# Editing a nanobody against a Planctomycetota acyl carrier protein

The target is an acyl carrier protein from Planctomycetota.

Target sequence: MEATRVSDENLEEGVIAIVSDQLNVPVEEITKESSFIDDLKADSLDLVELVMEFEDRFEVTIPDEDYEKIKTVGDAISYIKEKSGNA

Starting nanobody, numbered sequentially along the chain: QGQLVESGGGLVQPGGSLRLSCADAGSSFGDYVYAWYRQAPGKERELVARIRTDGSARYADFVKGRFTISRDNAKSTLYLQMNSLKPEDTAMYYCARFGISGGALAAYWGQGTRVTVSA

The two are predicted to dock like this:
């Protein structure tokens, strides 16, 4: 029995739900490989508000030098996991 | 595209107040999210407050109700009202606008305005 993903699944599901809600995209159409701009068609306002919602919901701070690290849904999940103390 | 220009900094005694302004002339001001950041000597730049397009605001924990961020879309101007100032508030204060660069979110900075809180 592997119990390796309880915390990760909750975080991942939370990020995907925020993206789905903010961009009005069904959760089943979102993957870790989905690019916010190219695949999910976020504009600059959408992306700013996504990042701020991630900070608010997960109680993390994303300094501007790290923004370039966050281009896909998977990038966001990995970043938040690292900053929330699970890494 | 306009340049971000901060003003209103200066020398103030502890307990005093200042109002910082940031003008972003020549842009669609109402379509952007803005923030105030600060950087004290020898420290990393830190978020003070940010304000969304709908006017809702978030503040860093150290603000503790002393500062208020606001925007006047008609004047393309962002404000930071700072009350009950403390020596630890001494820093360069920067206005930031957020956009996209290189396929990712980017912050665009003004040159800053200096705030010194000292007896």

All structures and binding effects described here, however plausible, are computed predictions and have not been measured.

## Step 1: G102->W

With G102->W in CDR3, the nanobody greatly underperforms the starting design in silico. G102 hydrogen-bonds through its backbone to the target's K71, whereas the tryptophan variant cannot be placed reliably on the target. The large indole ring probably lacks room. The starting sequence remains the working design.

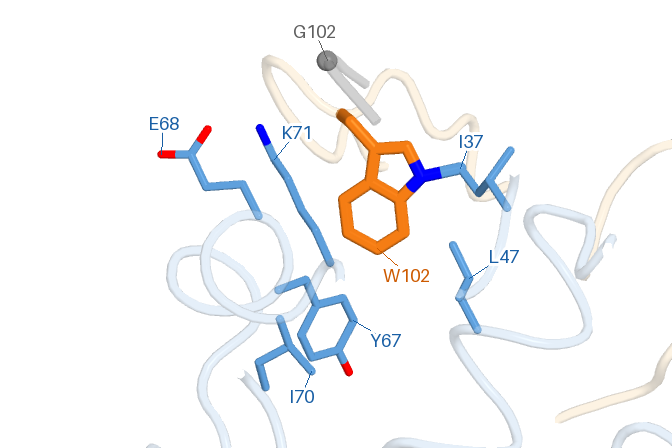
G102->W near target residues Y67, E68 and K71, with the old side chain gray, the new one orange and the target's residues blue. In every panel, a dashed line is a polar contact in that particular model; the text goes by what most predictions agree on, which may be fewer bonds.

## Step 2: A107->L

Predicted affinity is higher with A107->L in CDR3. Alanine touches only the target's D64, while leucine also reaches Y67, plausibly burying nonpolar surface against the aromatic ring. Elsewhere, the binder's R52 gains a salt bridge to target E49, and the binder's R58 loses its packing against target D56. The edit joins the working design.

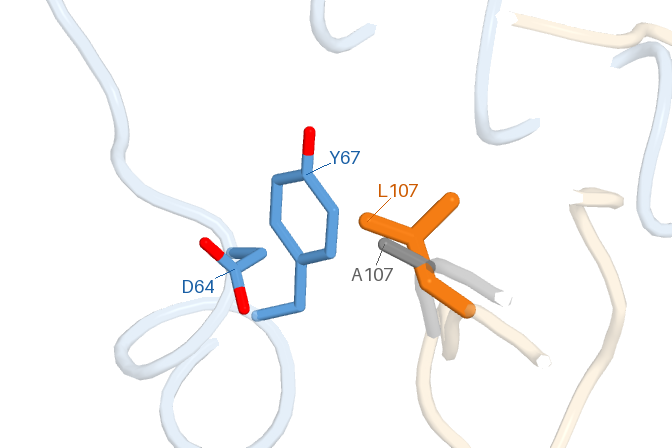
A107->L beside the target's D64 and Y67.

## Step 3: A104->N

The CDR3 edit A104->N underperforms the working design in silico. Asparagine lies against the target's E68 and K71 as alanine does, but the backbone hydrogen bond from binder G102 to K71 disappears. The larger side chain may nudge the loop out of position, and alanine stays.

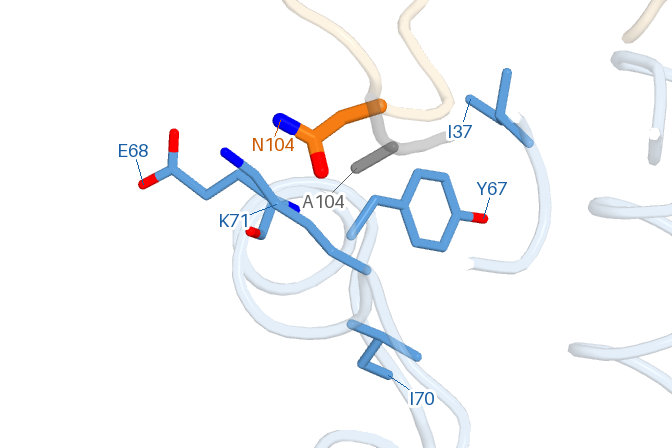
A104->N with target residues E68, I70 and K71.

## Step 4: I100->V

Shortening a CDR3 side chain by I100->V gives higher predicted affinity. Isoleucine contacts the target's I37, D43, S44 and L47, and valine retains only I37 and S44. Fewer contacts need not mean a poorer fit: the site may be tight enough that a smaller branched residue settles more easily. Valine is carried forward.

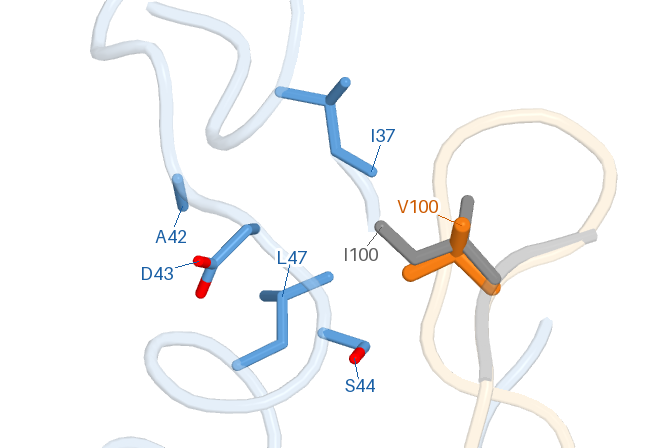
I100->V among the target's I37, D43, S44 and L47.

## Step 5: V33->L

In CDR1, V33->L lowers predicted affinity. Valine rests against the target's V48, and leucine keeps that contact while adding target L45. The contacts alone do not explain the decline, and the working design keeps valine.

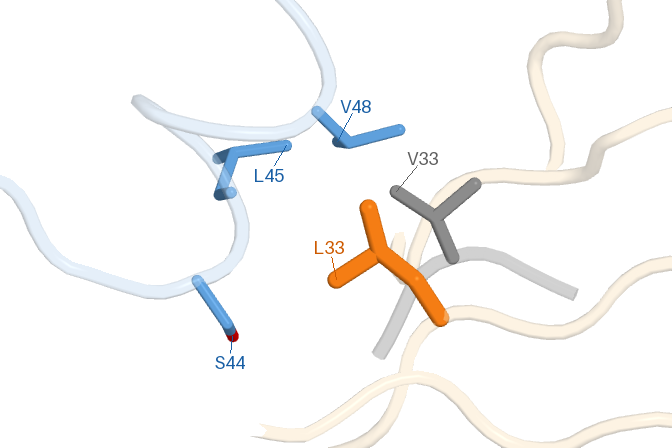
V33->L next to target residues S44, L45 and V48.

## Step 6: F98->V

Predicted affinity is far lower after F98->V in CDR3. Phenylalanine spans V48 and Y67, both in helices of the target, but with valine no dependable binding geometry emerges. A short side chain probably cannot cover this hydrophobic patch, and F98 is retained.

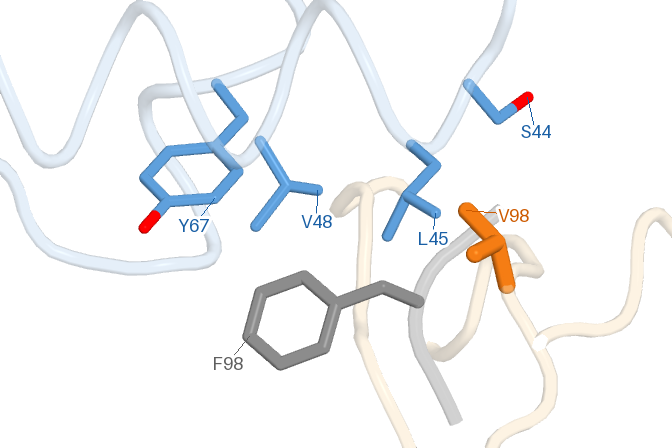
F98->V shown with the target's V48 and Y67.

## Step 7: L107->I

The L107->I variant underperforms the working design by a wide margin in silico. Both isomers touch the target's D64 and Y67, so their partners offer no explanation. Branching closer to the backbone may fit this stretch of CDR3 poorly. Leucine stays.

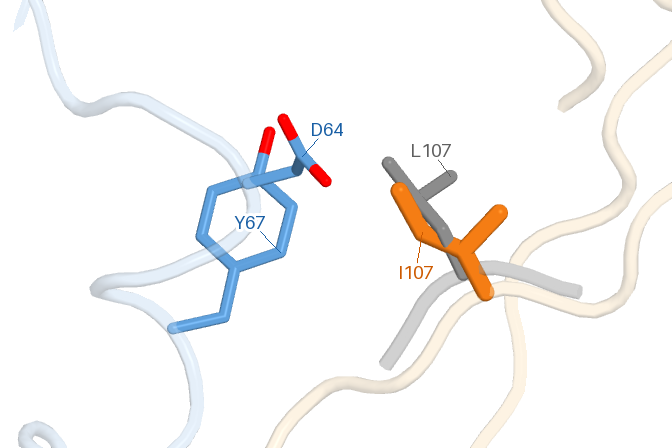
L107->I alongside target residues D64 and Y67.

## Step 8: G102->H

G102->H leaves predicted affinity about the same. Histidine preserves the backbone hydrogen bond to the target's K71, an interaction that needs no particular side chain. Glycine thus appears dispensable, which points to sheer bulk as tryptophan's problem in step 1. The edit is not adopted.

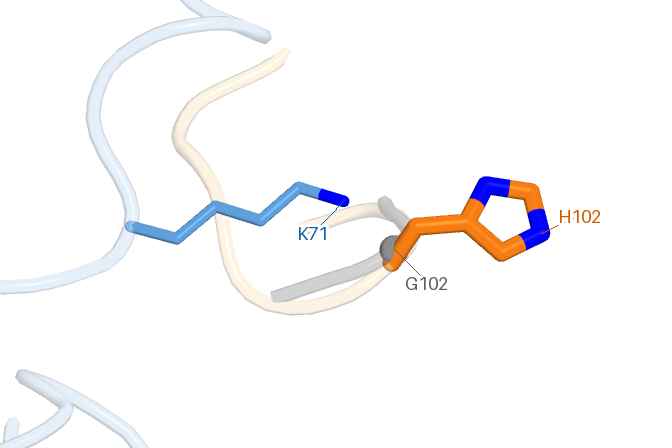
G102->H near the target's K71.

## Step 9: V100->F

With V100->F, predicted affinity is much lower. Valine sits against the target's I37 and S44, whereas phenylalanine leaves the nanobody's placement uncertain. Valine, isoleucine and phenylalanine fare worse in order of size, consistent with a cramped site. V100 remains.

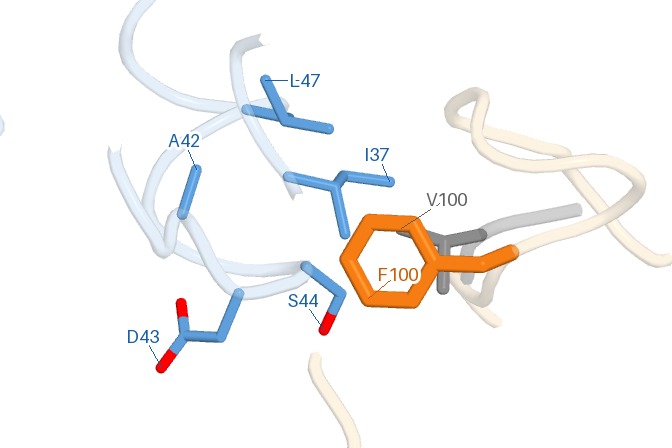
V100->F amid target residues I37, S44 and L47.

## Step 10: A104->L

A104->L strongly underperforms the working design in silico. Alanine tucks against the target's E68 and K71, but the leucine variant yields no convincing complex. There may be little space beyond a methyl group, and the edit is dropped.

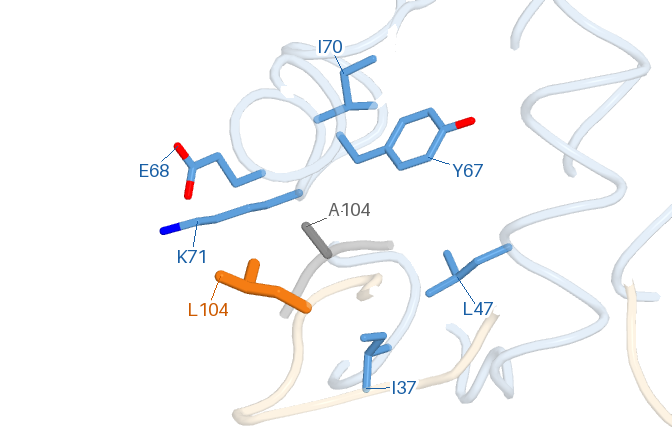
A104->L with the target's Y67, E68 and K71.

## Step 11: A104->K

Predicted affinity falls far lower with A104->K. Lysine could in principle turn alanine's contact with target E68 into a salt bridge, yet the variant finds no well-defined position on the target. Polar, hydrophobic and charged replacements all fall short here, suggesting that size is the constraint. Alanine is kept.

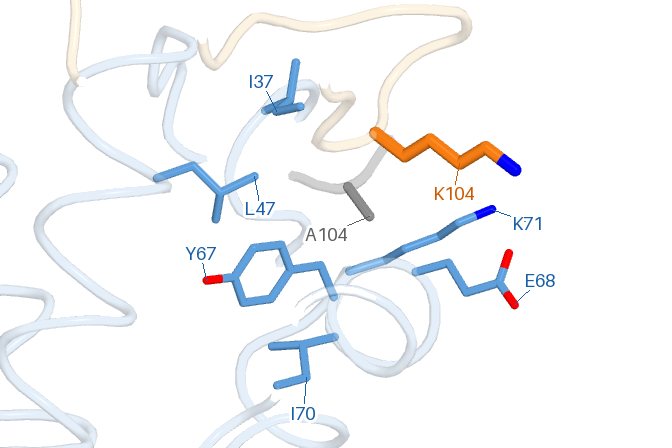
A104->K near target residues E68, I70 and K71.

## Step 12: R52->V

The CDR2 edit R52->V outperforms the working design in silico. Arginine forms a salt bridge with the target's E49 and leans on M52, while valine contacts target L45 instead. The binder's V33 also gains target L45, its L105 trades target V51 for S44, and its R50 loses a salt bridge to target E55.

Nonpolar packing around L45 may be worth more than the lost salt bridges, since charged groups must shed water to pair. The edit is carried forward.

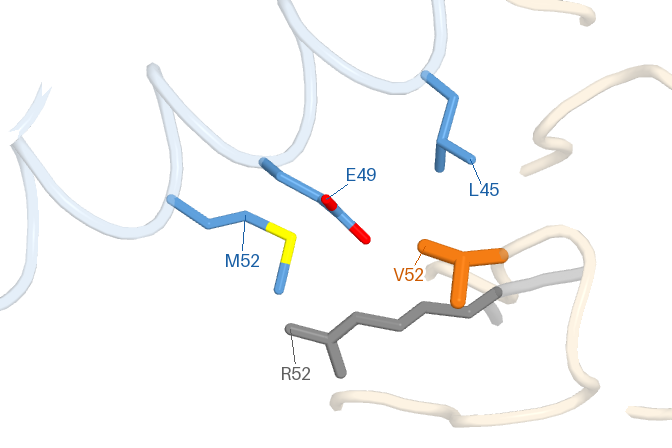
R52->V beside the target's L45, E49 and M52.

## Step 13: L105->Y

L105->Y in CDR3 brings a much lower predicted affinity. Leucine nestles among the target's helical residues S44, L47, V48 and Y67, whereas the tyrosine variant cannot be positioned with any certainty. A rigid ring with a polar tip probably suits this largely nonpolar hollow poorly. The edit is set aside.

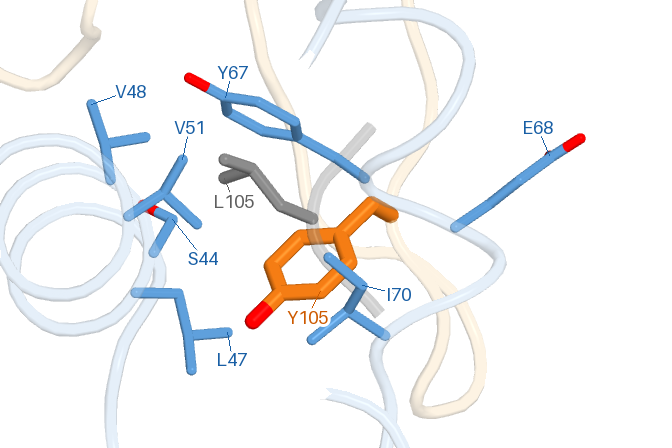
L105->Y among target residues S44, L47, V48 and Y67.

## Step 14: L105->G

In silico, L105->G heavily underperforms the working design. Glycine has no side chain to replace leucine's contacts with target S44, L47, V48 and Y67, and the modelled complex is unreliable. Together with step 13, this suggests a hollow that needs filling with the proper shape, although added loop flexibility could also contribute. L105 stays.

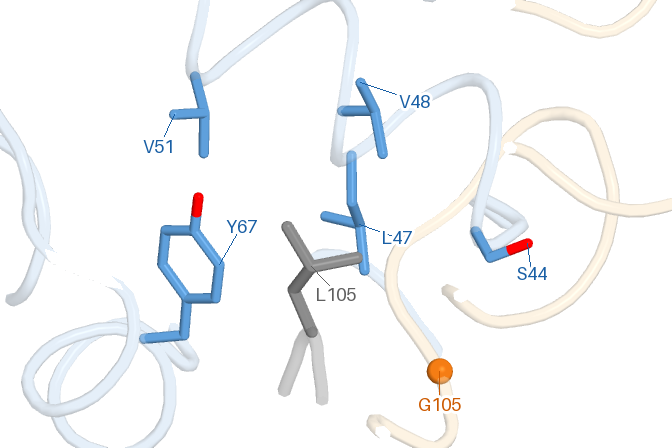
L105->G, laid onto the earlier design's pose, with the target's S44, L47, V48 and Y67.

## Step 15: R58->D

Reversing a CDR2 charge with R58->D gives higher predicted affinity. Aspartate keeps arginine's contact with target M52, but loses the salt bridge to target D56 and sits near the like-charged E55. Meanwhile, the binder's R50 leaves M52 and regains its salt bridge to E55.

The local changes look unfavorable, so the benefit may be indirect, with the new charge helping to orient R50. The edit enters the working design.

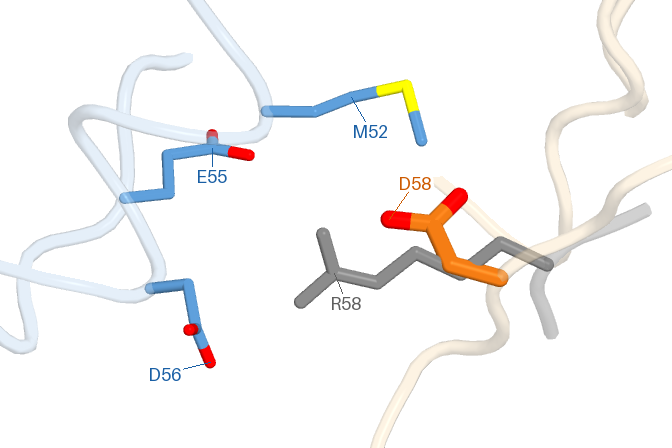
R58->D next to target residues M52, E55 and D56.

## Step 16: G102->D

Predicted affinity is essentially unchanged by G102->D. Aspartate keeps glycine's backbone hydrogen bond to the target's K71 and adds a salt bridge to it. Competition from water may cancel the value of that pairing. Glycine remains.

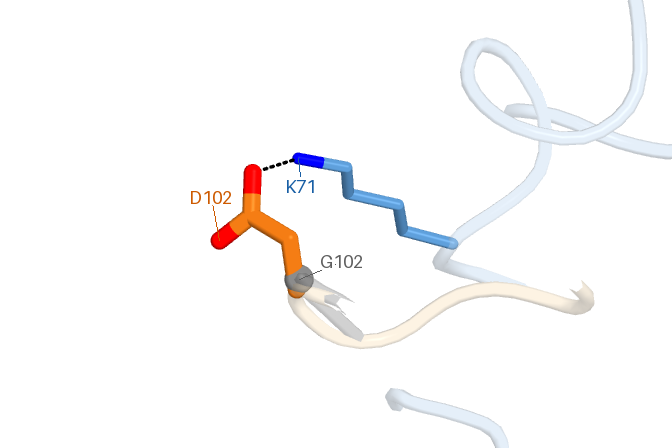
G102->D beside the target's K71.

## The final design and what the target favors

The best design of the series carries R52->V/R58->D/I100->V/A107->L. It far outperforms the starting nanobody in silico, and its interface is predicted with confidence.

Final sequence: QGQLVESGGGLVQPGGSLRLSCADAGSSFGDYVYAWYRQAPGKERELVARIVTDGSADYADFVKGRFTISRDNAKSTLYLQMNSLKPEDTAMYYCARFGVSGGALALYWGQGTRVTVSA

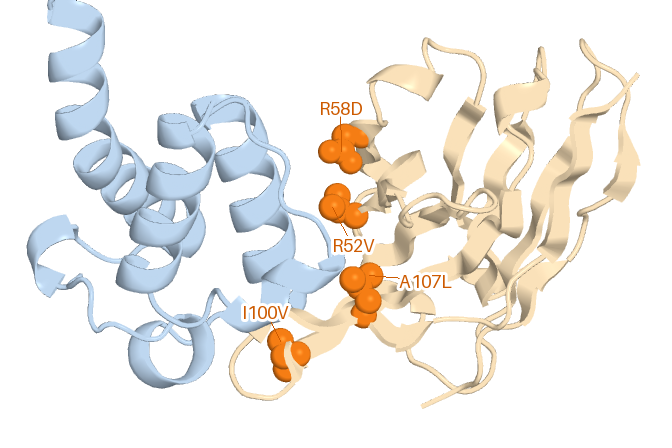
The whole final complex, with the target pale blue, the binder pale orange and the side chains that differ from the start as orange spheres.

The predictions favor a hydrophobic CDR3 closely matched in shape to the target's helices. The binder's F98 and L105 appear to carry the interface around target V48 and Y67, with leucine at 107 extending the contact over D64 and Y67. Compact side chains are preferred nearby: valine at binder position 100, facing target I37 and S44, and alanine at 104, facing target E68. Binder position 102 hydrogen-bonds to target K71 through its backbone and accepts glycine, histidine or aspartate.

Outside CDR3, the predictions favor valines at binder positions 33 and 52, against the target's L45, V48 and M52. They also prefer aspartate to arginine at binder position 58, with R50 pairing with target E55.

They disfavor shrinking the binder's F98, replacing L105 with glycine or tyrosine, enlarging V33, V100 or A104, and placing tryptophan at 102 or isoleucine at 107. On this target, a well-fitted side chain is predicted to matter more than an extra contact or salt bridge.